Interviewer: The target is an HTH binding domain-like protein from Bastillevirinae: MKTVPKRLKKYRMDSGYTIYSLADRLKVNFSTVSYWENGIKFPRPNKMMELEEIFGVSYRELFSDLSKEEVREIELRKNK

The starting antibody Fv, numbered sequentially along each chain, is: VH: QVQLQQSGPDVVRPGVSVKISCKGSGYDFGDSNMHWVKQSHAKSLEWIGVINVLINLIKYNQKFKGKAAITVDKSSSTAYLELARLTSEDSAIYYCASLPVSTLMLYWGQGTSVTVSS VL: DIVLTQSPATLSVTPGDSVSLSCRASQTIEFDLHWYQQKSHESPRLLIKYTSKLESGIPSRFSGSGSGTDFTLSINSVETEDFGMYFCQQSLSNPRTFGAGTKLELK

The predicted pose of the binder on its target:
Amino acid sequence: MKTVPKRLKKYRMDSGYTIYSLADRLKVNFSTVSYWENGIKFPRPNKMMELEEIFGVSYRELFSDLSKEEVREIELRKNK
Amino acid sequence: QVQLQQSGPDVVRPGVSVKISCKGSGYDFGDSNMHWVKQSHAKSLEWIGVINVLINLIKYNQKFKGKAAITVDKSSSTAYLELARLTSEDSAIYYCASLPVSTLMLYWGQGTSVTVSS
Amino acid sequence: DIVLTQSPATLSVTPGDSVSLSCRASQTIEFDLHWYQQKSHESPRLLIKYTSKLESGIPSRFSGSGSGTDFTLSINSVETEDFGMYFCQQSLSNPRTFGAGTKLELK
Repeated sequence: MKTVPKRLKKYRMDSGYTIYSLADRLKVNFSTVSYWENGIKFPRPNKMMELEEIFGVSYRELFSDLSKEEVREIELRKNK
Repeated sequence: QVQLQQSGPDVVRPGVSVKISCKGSGYDFGDSNMHWVKQSHAKSLEWIGVINVLINLIKYNQKFKGKAAITVDKSSSTAYLELARLTSEDSAIYYCASLPVSTLMLYWGQGTSVTVSS
Repeated sequence: DIVLTQSPATLSVTPGDSVSLSCRASQTIEFDLHWYQQKSHESPRLLIKYTSKLESGIPSRFSGSGSGTDFTLSINSVETEDFGMYFCQQSLSNPRTFGAGTKLELK
């Protein structure tokens, strides 16, 4: 199934995190962050809590799909 | 130590605006989430909104859109809540509460009393 | 808006008693339920976040449990410093909402 990036990706990029630096901050593998951003996996409760606290929004917002315009804007940033 | 110092009490007439300040110290104000909470009579608490200071992203309780405006001045480590067109229903204690990313602990200001009287 | 219903409204106890405070949500909030204490003339203080995670500096006699729509704050062996108001708050859905509170008072 074709995945649409989750809003977590936009919040991460806007905050200046790379996949690697966010993974390091959360003490998870960088592939885990990638899985979250693509909607392949959901964080466990402890990590979901940390994400909500870092970004200031609920996980419902973090795991909503990006709009077509937002995806296009992110791709113009050369896919961080 | 983390401290949030709010501006002093305001007594104002109906129809005017008031701007409450909340100055943060002892942490990285610029990498934090700042909430505003209203506490009216009967001790009821209402969330007004939050600003993610780092990316300047603001979310409001829809009830307060048009009433409240949240802003920050990063250079002075100060958040503001402006309340417009005040009525007696706006009389309350207003709190700022900050969640610094460095600690992931929630710290509260001392509260600011706003009284709207004729 | 998600309505949080706290019960009882008032709980009168003697120091040393163990008590449970209830918070019920009008729809599932999964685990996004937090508990605050507010003493007279003070700011609220976060006690427990995300159902059961104790905030740093909060005594271990406080604990939280529940999921979905039904949540409980437990105080094991109430101390005199624990009297005051207790509020639950959900953060799953905007707007974030609070319950009306439970007053814990000396019997």

Designer: All structures and binding effects here are predictions, and none is a measurement.

Interviewer: What happens with VH leucine 57 to arginine, VL leucine 92 to phenylalanine and VL serine 93 to histidine?

Designer: The combination is predicted to be neutral, so the start remains the working design. In CDR-H2, Arg57 keeps leucine's packing on target Tyr11 and adds a hydrogen bond to the target's Phe55 backbone. In CDR-L3, Phe92 still lies against target Tyr59 and Arg60 but loses the backbone bond to Ser58, while His93, like serine, only grazes Arg60. VH Ile55 and VL Glu30 also lose packing, so gains and losses may cancel.

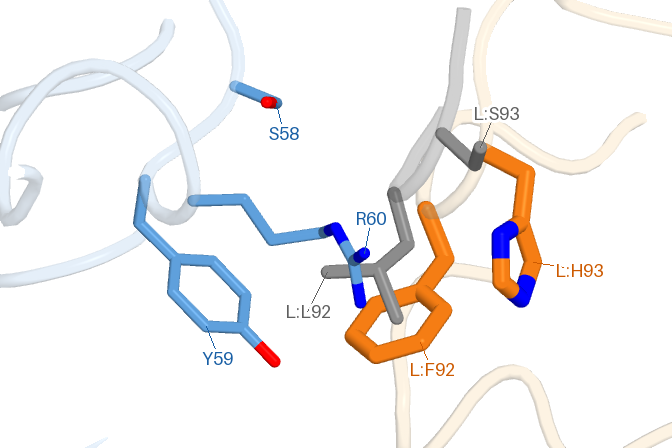
VL leucine 92 to phenylalanine and serine 93 to histidine by target Ser58, Tyr59 and Arg60, with old side chains gray, new ones orange and target residues blue. Only one of the repeated predictions is pictured each time, with dashes for its possible hydrogen bonds; the text counts only contacts that most of the models share.

Interviewer: And VH leucine 54 to glycine, VH leucine 104 to serine and VL glutamate 30 to methionine?

Designer: Predicted binding is much weaker, with no reliable placement on the target. VH Leu54 normally rests on target Ser15, VH Leu104 on Glu53, and VL Glu30 hydrogen-bonds to Tyr59. Removing two bulky side chains and a polar partner together leaves the cause unresolved.

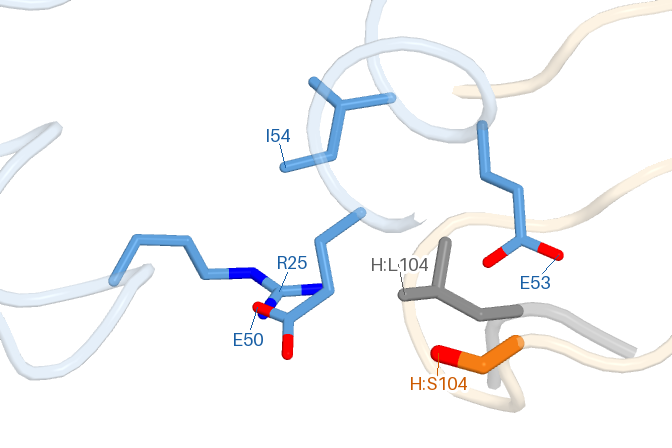
VH leucine 104 to serine, overlaid on the earlier pose, near target Arg25, Glu50, Glu53 and Ile54.

Interviewer: What about VH leucine 104 to glutamine alone?

Designer: Computed binding goes down sharply, and the pose becomes uncertain. This CDR-H3 leucine packs against target Glu53. Glutamate has a nonpolar stem behind its charged tip, and a hydrophobic neighbor may cover it better than a polar amide does.

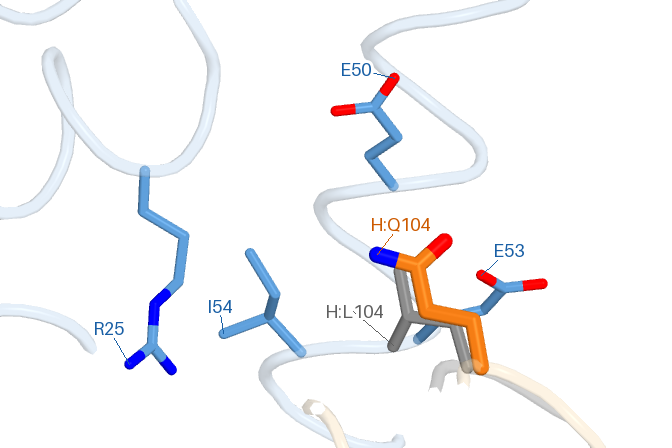
VH leucine 104 to glutamine near target Arg25, Glu50, Glu53 and Ile54.

Interviewer: How about VH leucine 54 to phenylalanine, VL phenylalanine 31 to isoleucine and VL tyrosine 50 to leucine?

Designer: That variant is predicted to be strongly deleterious and has no dependable pose. In the working design, VL Phe31 covers target Pro45 and Met48, while VL Tyr50 spans Met49, Glu52 and Glu53 and hydrogen-bonds to Glu52. Losing both rings and the hydroxyl could matter, as could the added VH bulk beside target Ser15.

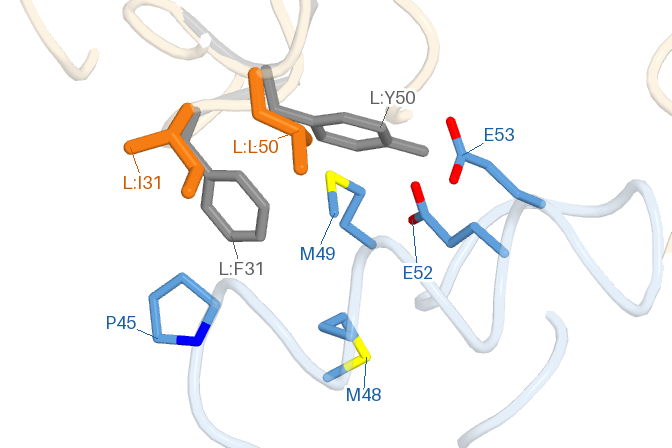
VL tyrosine 50 to leucine and phenylalanine 31 to isoleucine, overlaid on the earlier pose, with target Pro45, Met48, Met49, Glu52 and Glu53.

Interviewer: What does VL leucine 92 to phenylalanine do by itself?

Designer: Predicted binding is weaker. The ring keeps contact with target Arg60, but the packing on Tyr59 and the backbone bond to Ser58 disappear. VL Glu30 also stops packing on Tyr59, suggesting that the larger residue shifts the local fit.

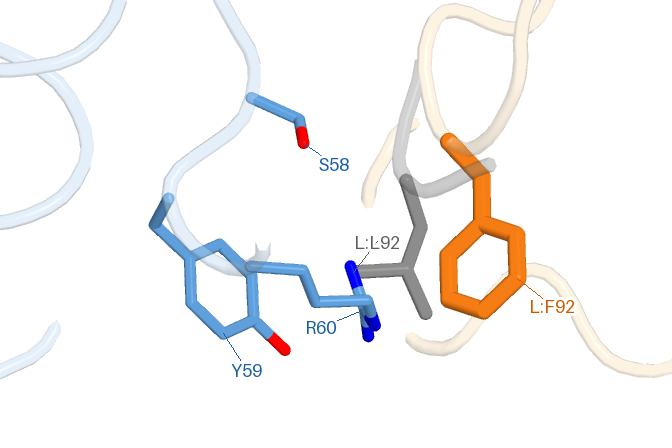
VL leucine 92 to phenylalanine beside target Ser58, Tyr59 and Arg60.

Interviewer: And VH isoleucine 55 to histidine?

Designer: Computed binding drops steeply, leaving no trustworthy pose. This CDR-H2 isoleucine sits against Tyr11 and Asp14 on a target helix. A flat, polar ring probably cannot reproduce its branched, hydrophobic fit.

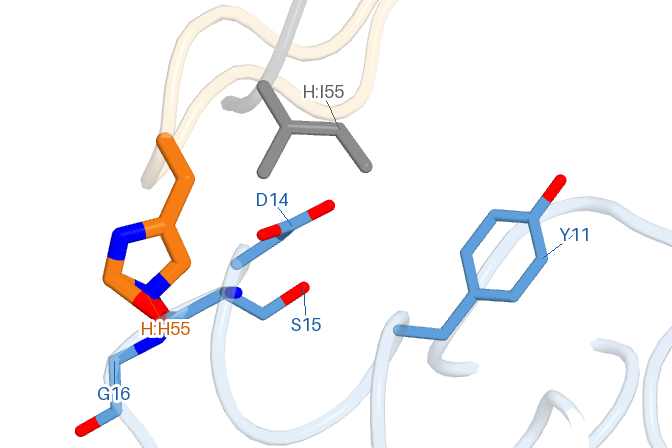
VH isoleucine 55 to histidine by target Tyr11, Asp14, Ser15 and Gly16.

Interviewer: What comes of VH leucine 57 to valine, VL leucine 92 to phenylalanine and VL serine 93 to glutamate?

Designer: Predicted binding is much stronger, and this becomes the working design. VH Val57 largely withdraws from target Tyr11. VL Phe92 packs on target Arg60 and makes a backbone hydrogen bond to it, giving up Ser58 and Tyr59, and VL Glu30 again loses its Tyr59 packing. VL Glu93 only brushes Arg60 here, though their opposite charges may help. The contacts hardly explain so large a gain, and since Phe92 alone is unfavorable, the credit stays with the combination.

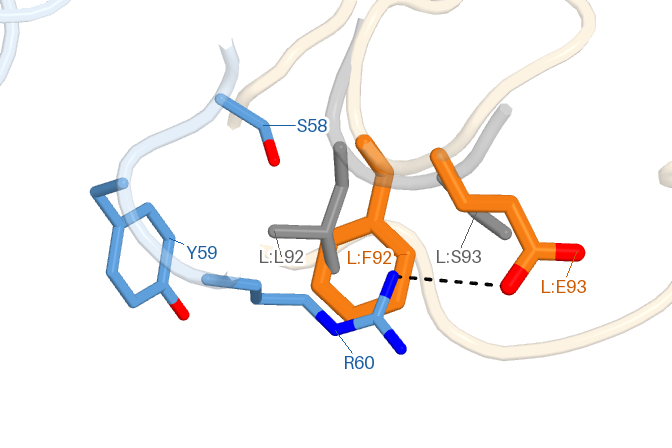
VL leucine 92 to phenylalanine and serine 93 to glutamate beside target Ser58, Tyr59 and Arg60.

Interviewer: From there, what about VL glutamate 93 to aspartate?

Designer: Computed binding is about unchanged, so Glu93 stays. Both acids make only marginal contact with target Arg60 in this comparison. With the charge preserved, the exact length seems to matter little.

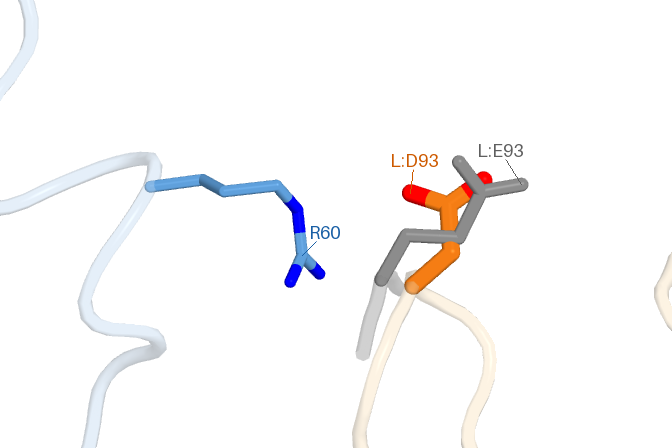
VL glutamate 93 to aspartate near target Arg60.

Interviewer: And VH leucine 54 to aspartate, VH serine 102 to isoleucine and VL phenylalanine 92 to isoleucine?

Designer: Together they are predicted to be highly deleterious, with no credible pose. The mutations put a charge where VH Leu54 meets target Ser15 and remove the VL ring lying on target Arg60. VH Ser102 has no consistent target contact, but a bulkier residue could disturb CDR-H3. Any of these might be responsible.

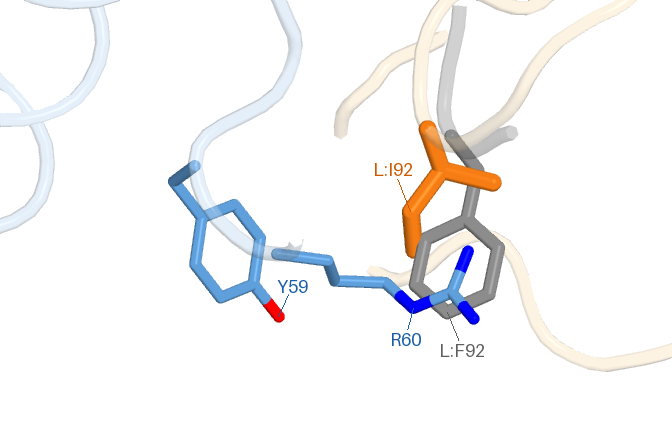
VL phenylalanine 92 to isoleucine, overlaid on the earlier pose, by target Tyr59 and Arg60.

Interviewer: How does the design take VH asparagine 33 to threonine, VH asparagine 52 to phenylalanine and VL arginine 96 to isoleucine?

Designer: Computed binding goes far down, and no convincing pose emerges. VH Asn33, in CDR-H1, hydrogen-bonds to the backbone of target Glu53 and Ile54 and packs on Gly56. VH Asn52 bonds to the Phe55 backbone, whereas VL Arg96 just skims Gly56. Amides suit the exposed backbone at a helix end, so their loss is a plausible cause, though not an isolated one.

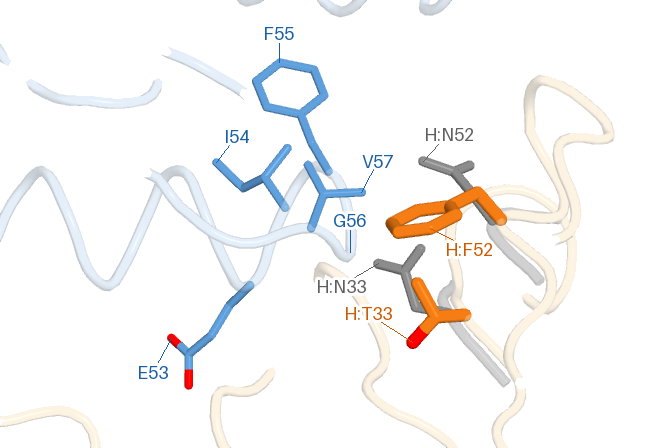
VH asparagine 52 to phenylalanine and asparagine 33 to threonine, overlaid on the earlier pose, along target Glu53 to Val57.

Interviewer: What about VL aspartate 32 to histidine?

Designer: The mutation is predicted to be beneficial and joins the working design. The CDR-L1 aspartate sits close to target Glu52, pairing negative with negative. Histidine hydrogen-bonds to that glutamate instead and packs on target Tyr59, so it likely trades repulsion for attraction.

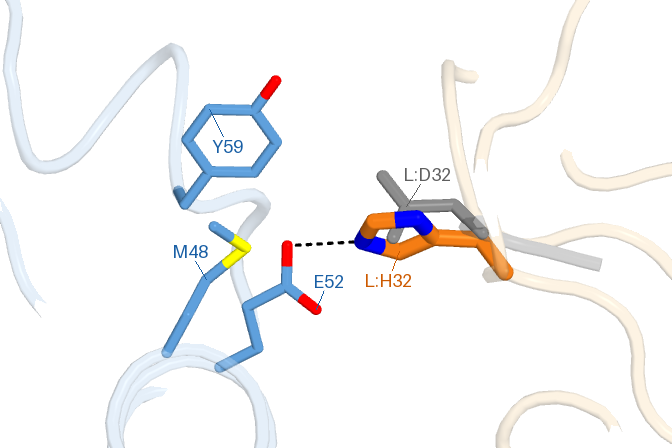
VL aspartate 32 to histidine among target Met48, Glu52 and Tyr59.

Interviewer: And VH leucine 99 to glycine?

Designer: Predicted binding becomes far weaker, without a settled pose. Like VH Leu104, this CDR-H3 leucine presses on target Glu53. Glycine removes that surface and may also loosen the loop.

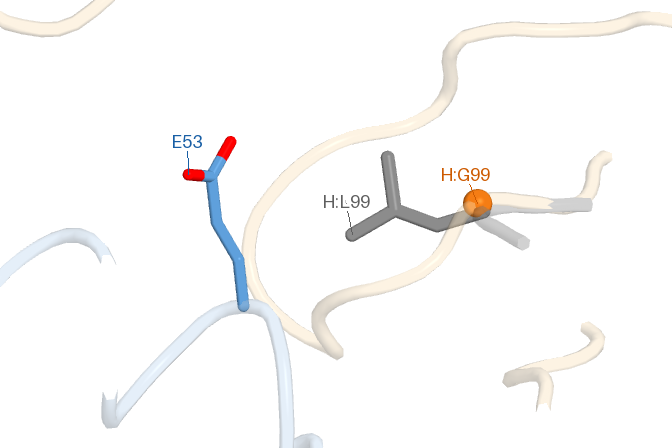
VH leucine 99 to glycine, overlaid on the earlier pose, beside target Glu53.

Interviewer: What happens with VH asparagine 52 to tryptophan?

Designer: Computed binding falls a long way. Tryptophan packs on target Phe55 but gives up the hydrogen bond to its backbone. VH Leu104 gains contact with target Glu50, while VH Ile55 loses Tyr11 and VL Phe31 loses Pro45. The large ring seems to displace the interface, and its packing apparently cannot replace the amide's bond.

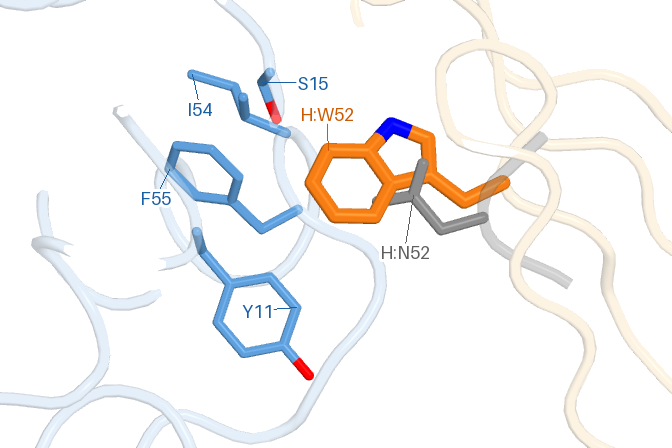
VH asparagine 52 to tryptophan near target Tyr11, Ser15, Ile54 and Phe55.

Interviewer: And VH leucine 104 to isoleucine, VL glutamate 30 to asparagine and VL phenylalanine 31 to tryptophan?

Designer: Predicted binding is much weaker, and the complex cannot be placed reliably. The mutations alter the branching against target Glu53, shorten the partner of target Tyr59, and enlarge the ring on target Pro45, Met48 and Met49. Each looks conservative, so shape may matter closely, but their effects cannot be separated.

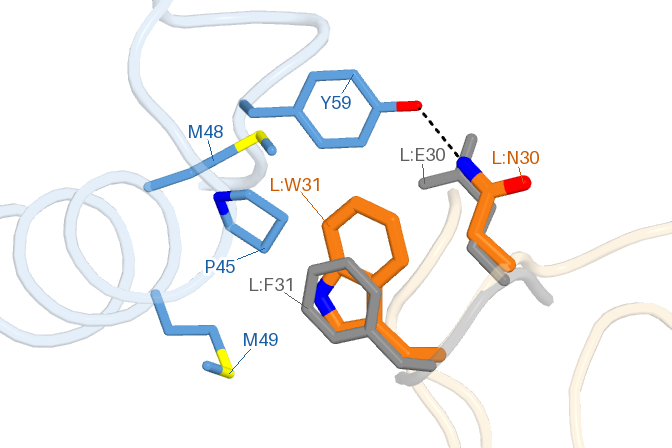
VL phenylalanine 31 to tryptophan and glutamate 30 to asparagine by target Pro45, Met48, Met49 and Tyr59.

Interviewer: What about VH leucine 99 to phenylalanine, VL glutamate 93 to proline and VL arginine 96 to tyrosine?

Designer: This variant is predicted to be deleterious and is set aside. VH Phe99 keeps the packing on target Glu53, and VL Phe92 gains contact with Tyr59. However, VL Glu93 forms a salt bridge with target Arg60 in the current working design, and proline removes it. VL Tyr96 also loses arginine's faint contact with target Gly56. The missing salt bridge is a reasonable suspect, but remains unproven.

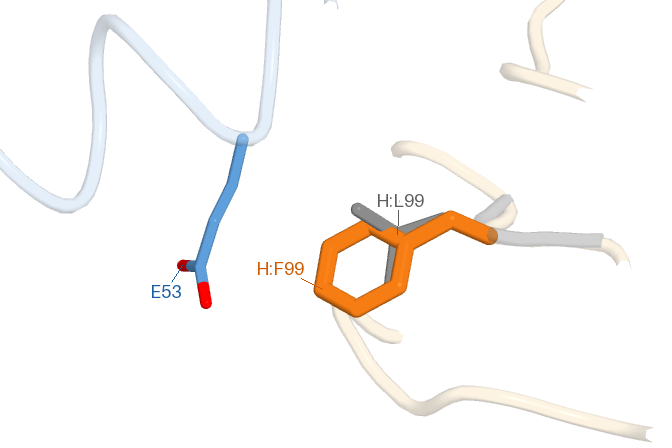
VH leucine 99 to phenylalanine beside target Glu53.

Interviewer: Which design comes out best overall?

Designer: The one carrying VH Val57 with VL His32, Phe92 and Glu93. Its predicted binding is much stronger than the start's, and its interface is modelled with confidence: VH: QVQLQQSGPDVVRPGVSVKISCKGSGYDFGDSNMHWVKQSHAKSLEWIGVINVLINVIKYNQKFKGKAAITVDKSSSTAYLELARLTSEDSAIYYCASLPVSTLMLYWGQGTSVTVSS VL: DIVLTQSPATLSVTPGDSVSLSCRASQTIEFHLHWYQQKSHESPRLLIKYTSKLESGIPSRFSGSGSGTDFTLSINSVETEDFGMYFCQQSFENPRTFGAGTKLELK

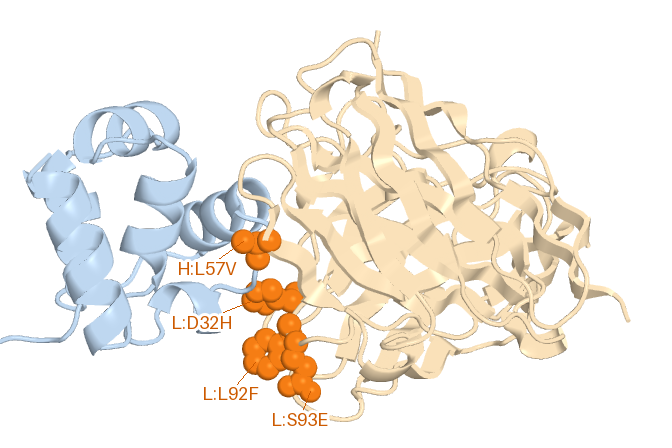
The final complex, with the target pale blue, the binder pale orange and side chains that differ from the start as orange spheres.

Interviewer: What does this target want from a binder?

Designer: The predictions favor small amides at VH 33 and 52, bonding to the target backbone from Glu53 to Phe55. They favor hydrophobic side chains at VH 55, against target Tyr11, and at VH 99 and 104, against target Glu53. VL Phe31 and Tyr50 provide aromatic cover around target Met49, though neither is varied alone.

Target Glu52 is best met by a hydrogen-bond donor such as VL His32. Near target Arg60, either acid serves at VL 93, while VL Phe92 is favored only in combination. The best design also retains salt bridges from VH Lys59 to target Glu61 and from VL Lys49 to target Glu53.

The predictions argue against a negative charge facing target Glu52, a bulky ring at VH 52, polar replacements at VH 55 or 104, and removing the side chain at VH 99.